Target, a cyclic nucleotide-binding domain protein from Leptospira borgpetersenii: MNEIRDSNSWKALAESRHFRGLTSHQITQLELIMTLHKVNAGSILVKEKEFYGDAYIIRSGKVNVYQEGNLLAELTDGDFVGEIYNISKSFVSNYTFQAEIDTELYSIQQNDLIDYVKKNPGVYMRMNTVYS

Starting nanobody, numbered sequentially along the chain: QVQLQESGGGLVQAGGSLRLSCAASGTTLSTSNMGWYRQAPGKQREWVAGILYIGVTDYADFVKGRFTISRDNAKNTVFLQMNSLKPEDTAVYYCNRLVLGAGFIPYPWGKGTQVTVSS

Structure prediction before any mutation:
């Protein structure tokens, strides 16, 4: 459940590489399907080879990505946690995601995210990594 | 491990059509989010079109209405149908995965396929 919406926090997210180019309306509609969660440093959000259902977006904090014990990436504000569009609708994670510090996350149910992307197809493509 | 091979490019007159193919080994394209990119000499590689594993497609504004991305699961192949080609479409075209989140990296880039559109 979203208890508080912080317009400055959303402005920072809207300018991140994943949300660049979204209109205020698109951001507002995405926010309506988000629930804020707080996790402590060391929390495992998703463990590799285990089921997960929700997607997460980091509001503030740091999440490390591991595969077979190897650190692959460090995610921070505005980054996704999870593999939303995987084989079998992303029920089994290829990575372990672990909070390195106390972290605040937006949680989105996968069906809500899929519905949002179907209504806003260009949004998901802009959330693609900027290689251009 | 993953190898991507683009094909179907060539020389074509303005207004013509080409169909590009992207074949993959070492991965299953039908369950991947895939895209087409292009790079003209002296320019940065730019996104052209994308297809999500759930079937959703989208296009860069400069090709919208002229290009169509599609997928053939049985052939493990992604296509780009290019119609109404213009000289500014001249570039090397590449396929790769769409990269969502910092925990994903693109597959090794293939050699690409040259598209040359004469005026």
């Amino acid at each position: 459940m979203n208890e508080i919406r912080d317009s400055n926090s959303w402005k920072a997210l809207a300018e991140s590489r994943h949300f660049r180019g979204l209109t205020s309306h698109q951001i507002t509609q995405l926010e309506l399907i988000m629930t804020l969660h707080k996790v402590n440093a060391g929390s495992i959000l998703v463990k590799e080879k285990e089921f997960y259902g929700d997607a997460y977006i980091i509001r503030s904090g740091k999440v490390n990505v591991y595969q077979e014990g190897n650190l692959l990436a460090e995610l921070t504000d505005g980054d996704f946690v999870g593999e939303i569009y995987n084989i079998s609708k992303s029920f089994v994670s290829n990575y372990t995601f672990q909070a390195e510090i106390d972290t605040e996350l937006y949680s989105i149910q996968q069906n809500d995210l899929i519905d949002y992307v179907k209504k806003n197809p260009g949004v998901y493509m802009r959330m693609n990594t900027v290689y251009s | 491990q993953v190898q991507l091979q683009e094909s179907g490019g060539g020389l074509v007159q303005a207004g013509g059509s080409l169909r590009l193919s992207c074949a993959a080994s070492g991965t299953t394209l039908s369950t991947s989010n895939m895209g087409w990119y292009r790079q003209a000499p002296g320019k940065q590689r730019e996104w052209v079109a994308g297809i999500l594993y759930i079937g959703v497609t989208d296009y860069a504004d400069f090709v919208k209405g002229r290009f169509t991305i599609s997928r053939d699961n049985a052939k493990n192949t992604v296509f780009l149908q290019m119609n109404s080609l213009k000289p500014e479409d001249t570039a090397v075209y590449y396929c790769n995965r769409l990269v969502l989140g910092a925990g994903f990296i693109p597959y090794p880039w293939g050699k690409g396929t040259q598209v040359t559109v004469s005026s």

All structures and outcomes described here are computed predictions that have not been verified by experiment.

## Round 1: Leu52 and Asp58

Adding Leu52→Ile and Asp58→Ile to the binder's CDR2 was predicted to weaken binding. Neither the starting design nor the variant could be placed reliably on the target, so contacts offered no explanation. The starting design remained the current lead.

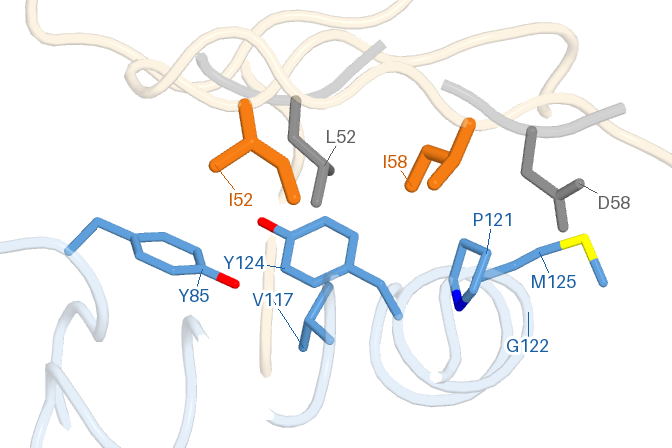
Binder Leu52→Ile and Asp58→Ile are shown with target Pro121, Tyr124 and Met125, with old side chains gray, new ones orange and target residues blue. These views use one predicted model apiece and draw its polar contacts as dashes; the text goes by what most predictions agree on, which may be fewer bonds.

## Round 2: Tyr53 and Leu98

For Tyr53→Met in CDR2 with Leu98→Arg in CDR3, the prediction was that binding deteriorated. The binding geometry remained unresolved, and the pair was dropped.

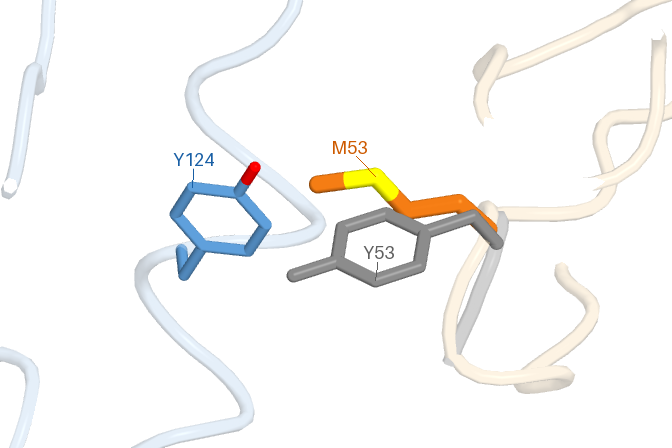
Binder Tyr53→Met is shown with target Tyr124, with the earlier binder superposed on the new pose.

## Round 3: Gly50 and Leu100

After Gly50→Asp in CDR2 and Leu100→Gly in CDR3, modelled binding of the target declined. No dependable complex emerged to show why, and neither substitution was kept.

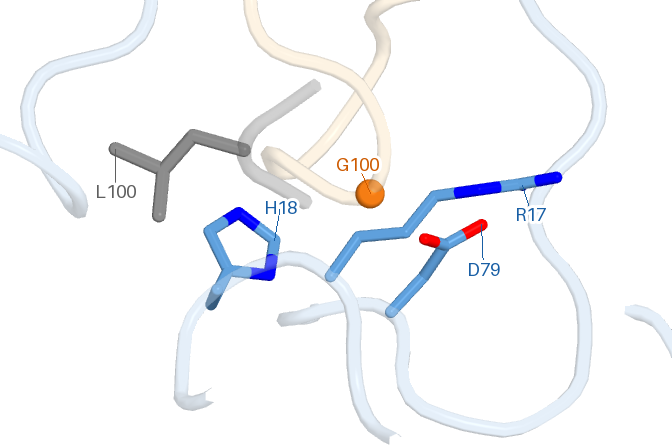
Binder Leu100→Gly is shown with target Arg17, His18 and Asp79, with the earlier binder superposed on the new pose.

## Round 4: Gly50 and Leu98

With Gly50→Gln and Leu98→Phe, computed binding came out weaker than for the current lead. Both enlarged a loop residue, but their surroundings on the target were uncertain. The starting design was retained.

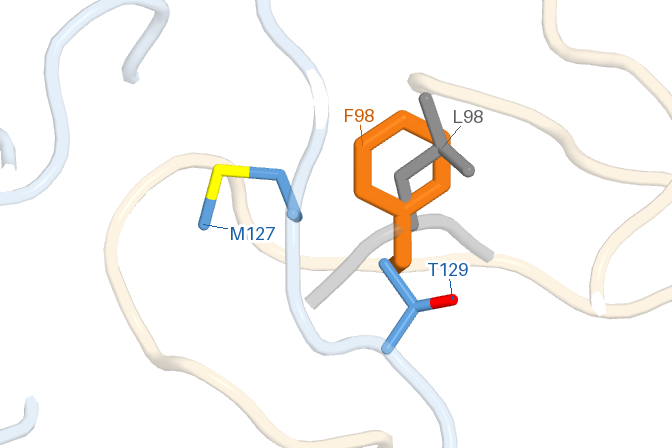
Binder Leu98→Phe is shown with target Met127 and Thr129, with the earlier binder superposed on the new pose.

## Round 5: Asn33, Gly103 and Tyr107

Following Asn33→Asp in CDR1 and Gly103→Ser and Tyr107→Gly in CDR3, the complex was predicted to be far more stable, and a well-defined binding mode appeared. Asp33 formed a backbone-to-backbone hydrogen bond with target Tyr85 and lay against target Tyr85 and Tyr124. It also hydrogen-bonded to target Tyr124 and the Ile87 backbone, a role suited to a carboxylate, which can accept bonds from several donors.

Binder Ser103 only grazed target Glu83, and Gly107 made no persistent contact. Asp33 was thus a plausible contributor, although the other two substitutions could have helped by reshaping CDR3. All three entered the current lead.

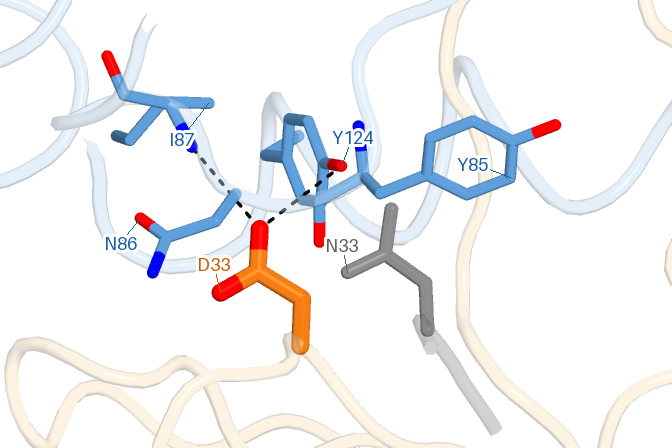
Binder Asn33→Asp is shown with target Tyr85, Asn86, Ile87 and Tyr124.

## Round 6: Asp58 and Ala102

Introducing Asp58→Phe in CDR2 and Ala102→Pro in CDR3 was expected to make binding much tighter. Asp58 had contacted target Gly122 and Met125 and formed a salt bridge with Arg126, whereas Phe58 rested on target Val117 and Pro121. Pro102, which lacks a backbone NH, gave up alanine's backbone hydrogen bond with target Gly82 and settled against target Leu75 and Phe97.

Elsewhere, binder framework residues Tyr37 and Arg45 gained hydrogen bonds to target Met125 and Tyr131, respectively, while binder Ile54, Val56 and Val99 lost contacts. Both substitutions traded polar interactions for nonpolar packing, which probably suited these hydrophobic patches, although their separate effects were unknown. Both were carried forward.

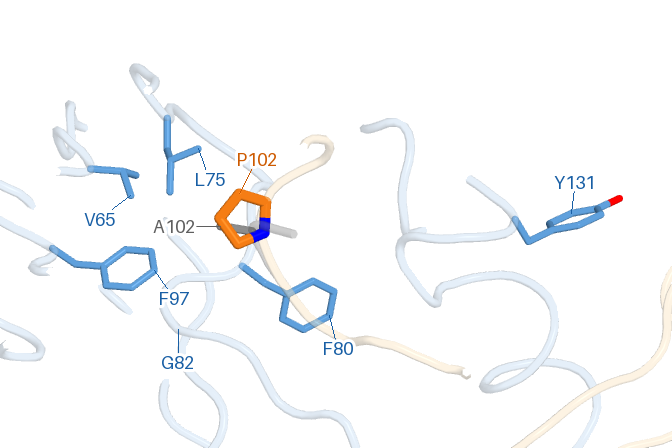
Binder Ala102→Pro is shown with target Leu75, Gly82 and Phe97.

## Round 7: Tyr53, Leu98 and Leu100

The prediction for Tyr53→Phe, Leu98→Glu and Leu100→Val was a sharp deterioration in binding. In the current lead, Tyr53 touched target Asn86 and Lys89, and Leu98 lay against target Tyr124, Met125 and Asn128. Leu100 contacted target Phe80, Tyr124, Met127 and Asn128 and paired with the Ile84 backbone. The variant had no reliable placement and was discarded. A charge in a largely nonpolar site, a shorter side chain or the missing hydroxyl could each have contributed.

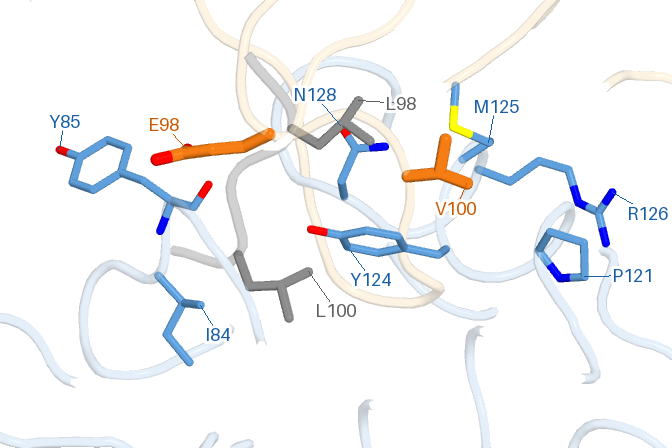
Binder Leu98→Glu and Leu100→Val are overlaid on the earlier pose, with target Ile84, Tyr124, Met125 and Asn128.

## Round 8: Asp33 and Tyr53

Predicted binding after Asp33→Ser and Tyr53→Phe fell steeply, and the binding mode again became undefined. Serine, shorter and uncharged, probably could not reproduce aspartate's hydrogen bonds to target Ile87 and Tyr124. However, the binder's Tyr53 hydroxyl was also removed, so the cause was ambiguous. The current lead was unchanged.

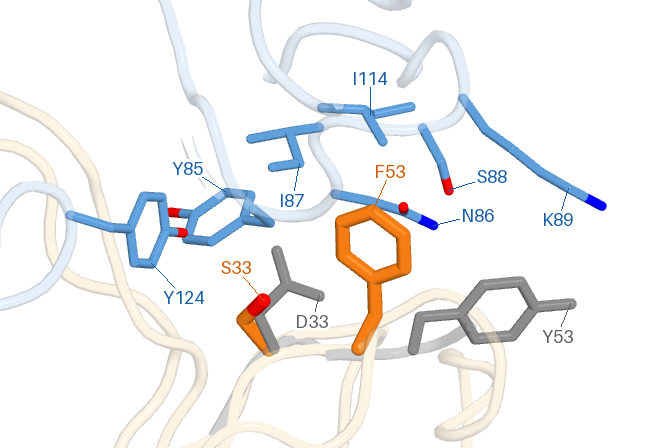
Binder Asp33→Ser and Tyr53→Phe are shown with target Asn86, Ile87, Lys89 and Tyr124.

## Round 9: Asn96 and Ile105

With Asn96→Val and Ile105→Leu in CDR3, modelled binding came out stronger than for the current lead. Val96 kept asparagine's contact with target Val130, plausibly offering a better nonpolar match. Leu105 retained isoleucine's contacts with target Glu83 and Tyr95 but not Tyr85. Binder Trp47 gained contact with target Pro121, while binder Tyr53 and Leu98 parted from target Lys89 and Asn128, respectively. These small shifts did not reveal which substitution mattered, and both were kept.

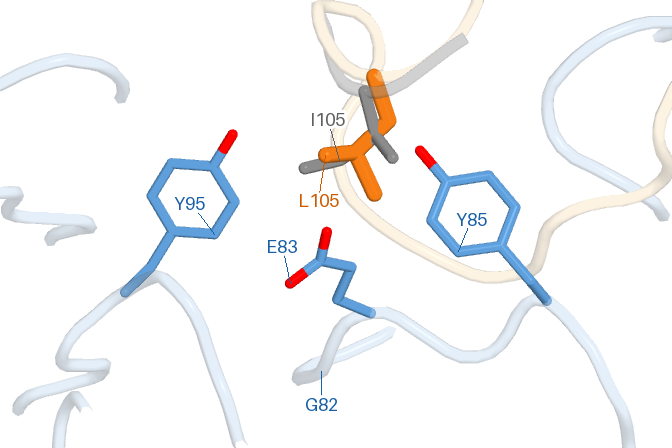
Binder Ile105→Leu is shown with target Glu83, Tyr85 and Tyr95.

## Round 10: Tyr53 and Leu105

Following Tyr53→Phe and Leu105→Gln, the computed complex was far less stable. The variant could not be positioned with confidence and was rejected. Polar glutamine may have replaced leucine poorly against target Glu83 and Tyr95. Alternatively, binder Tyr53 may have needed its hydroxyl beside target Asn86: all three variants carrying Phe53 lost a defined binding mode, although each carried other changes.

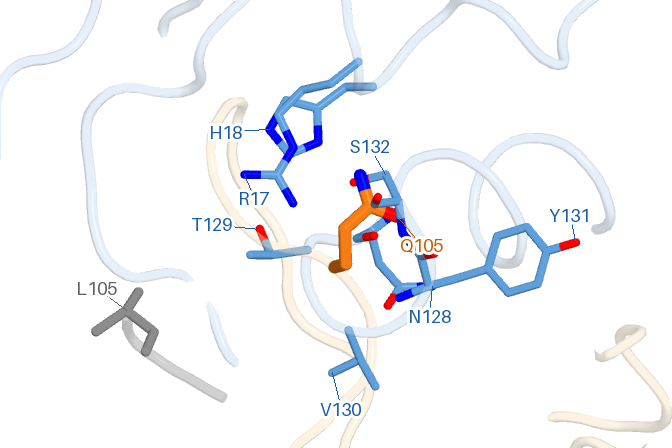
Binder Leu105→Gln is overlaid on the earlier pose, with target Arg17, His18 and Asn128 through Ser132.

## Round 11: Ser32 and Leu98

Adding Ser32→Ile in CDR1 and Leu98→Phe in CDR3 was predicted to weaken binding greatly. Binder residue 32 made only glancing contact in either form. Phe98 stayed against target Tyr124 but exchanged Met125 for Asn128. Binder Val99 gained a hydrogen bond, while binder Arg45, Leu52 and Val56 lost contacts with target Tyr131, Ile87 and Lys118, respectively. The added bulk may have shifted the binder, and the pair was dropped.

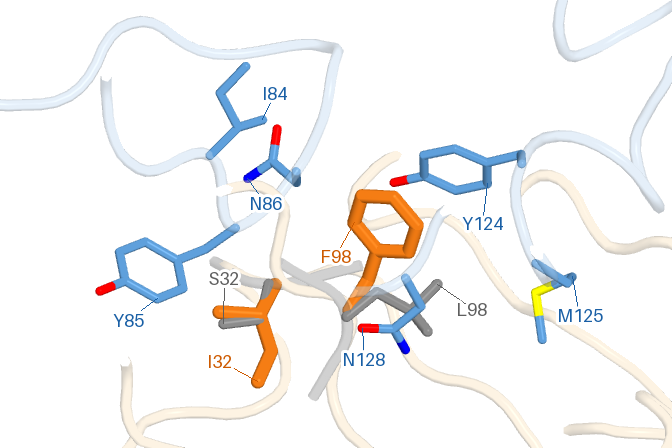
Binder Ser32→Ile and Leu98→Phe are shown with target Tyr85, Tyr124, Met125 and Asn128.

## Round 12: Phe58 and Val99

For Phe58→Asp with Val99→Leu in CDR3, the expected result was much poorer binding. Asp58 restored the salt bridge with target Arg126 but lost phenylalanine's contact with target Pro121. Leu99 still met target Tyr85 and paired with the Thr129 backbone, but lost a further hydrogen bond to that residue. Bonds from binder Asp33 and Tyr37 to the target backbone also disappeared, despite some new packing elsewhere. As in round 6, the design with Phe58 fared better, suggesting without proving that its packing outweighed the salt bridge. Neither change was kept.

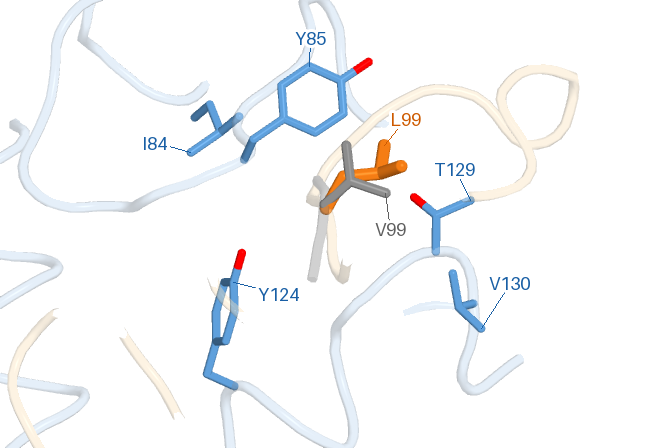
Binder Val99→Leu is shown with target Tyr85 and Thr129.

## Round 13: Thr31 and Leu52

After Thr31→Pro in CDR1 and Leu52→Arg in CDR2, predicted binding deteriorated severely. The Thr31 backbone had hydrogen-bonded to target Asn86, and Leu52 had rested on target Ile87 and Tyr124. Proline may have disrupted that bond, and arginine may have brought charge into a hydrophobic contact, but the variant gave no trustworthy geometry in which to check. It was set aside.

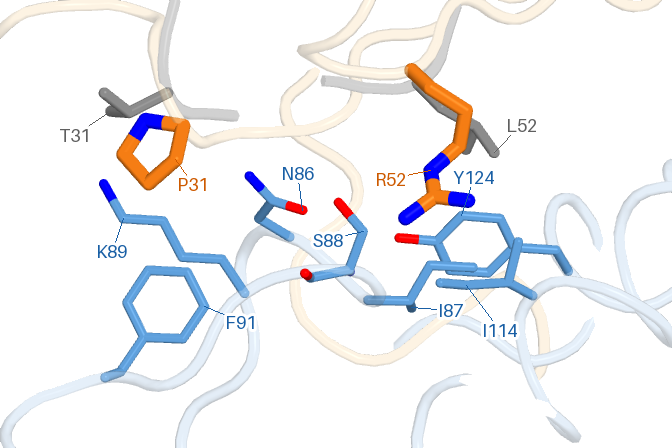
Binder Thr31→Pro and Leu52→Arg are overlaid on the earlier pose, with target Asn86, Ile87 and Tyr124.

## Round 14: Val56 and Val99

With Val56→Glu in CDR2 and Val99→Met, computed binding came out weaker than for the current lead. Glu56 touched target Lys118, as valine had, without forming a salt bridge. Met99 kept contact with target Tyr85 but lost the hydrogen bonds to Thr129. Binder Ser103 gained contacts with target Arg17 and Asp79, while binder Trp47 and Pro106 lost packing. Together with round 12, this suggested that β-branched valine supported the backbone bonding better than leucine or methionine. The current lead stood.

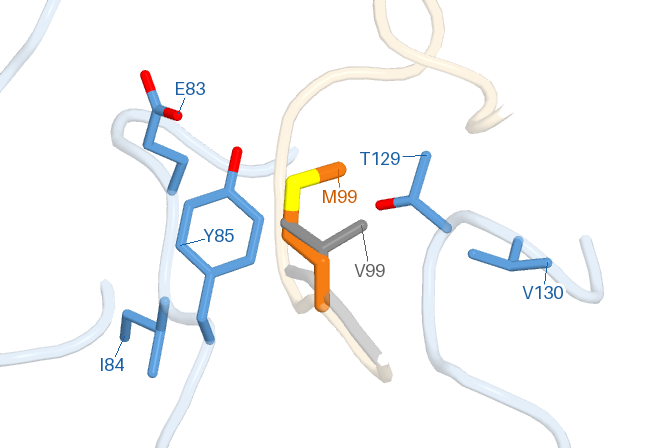
Binder Val99→Met is shown with target Tyr85, Thr129 and Val130.

## Round 15: Asp33 and Gly101

Following Asp33→Pro in CDR1 and Gly101→Ser in CDR3, the modelled complex was much less stable. The variant had no well-determined orientation and was discarded. Proline could not supply aspartate's side-chain hydrogen bonds and may have disturbed backbone pairing with target Tyr85. Serine may also have disfavored the conformation in which Gly101 bonded to target Thr129.

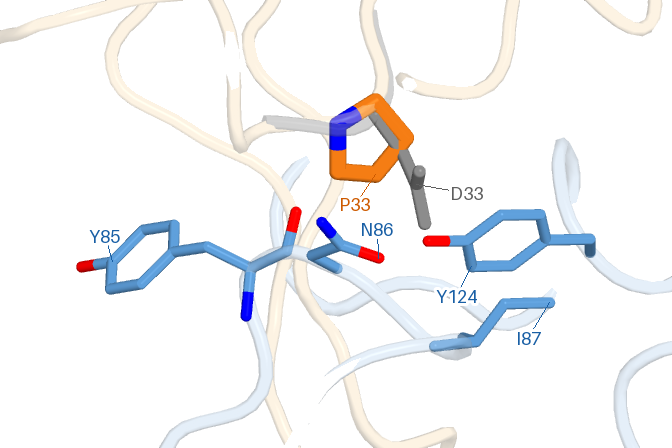
Binder Asp33→Pro is overlaid on the earlier pose, with target Tyr85, Asn86, Ile87 and Tyr124.

## Final design and predicted preferences

The best design, from round 9, was predicted to bind far better than the start. It carried Asn33→Asp, Asp58→Phe, Asn96→Val, Ala102→Pro, Gly103→Ser, Ile105→Leu and Tyr107→Gly.

Final sequence: QVQLQESGGGLVQAGGSLRLSCAASGTTLSTSDMGWYRQAPGKQREWVAGILYIGVTFYADFVKGRFTISRDNAKNTVFLQMNSLKPEDTAVYYCVRLVLGPSFLPGPWGKGTQVTVSS

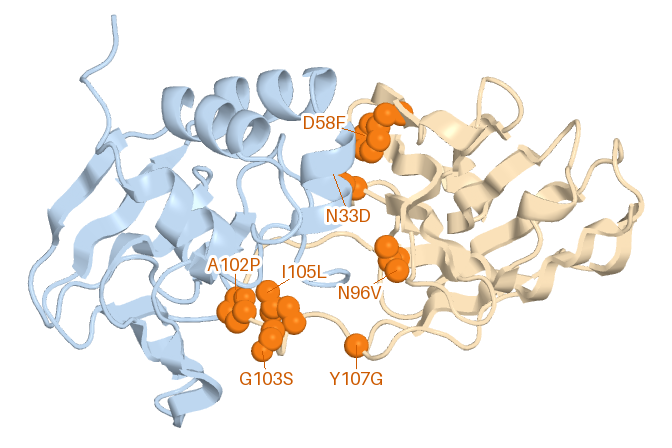
The final complex is shown with the target pale blue, the binder pale orange and the side chains that differ from the start as orange spheres.

The predictions favored hydrogen-bonded anchors surrounded by hydrophobic packing, although no substitution was tested alone. The anchors were binder Asp33, bonded to target Tyr85, Ile87 and Tyr124, and the backbone of binder Val99, Leu100 and Gly101, bonded to target Ile84 and Thr129.

Around them, the favored binder presented nonpolar side chains: Phe58 and Leu98 to the target's helical Pro121, Tyr124 and Met125 surface, Leu52 to target Ile87, Val96 to target Val130, and Pro102, Phe104 and Leu105 to the target patch including Leu75, Tyr95 and Phe97. The binder's framework aromatics Tyr37, Trp47 and Trp109 extended this packing.

The predictions disfavored variants that replaced binder Asp33, removed the Tyr53 hydroxyl, placed charge at binder positions 52, 56, 58 or 98, or introduced bulkier side chains at 98 or 99.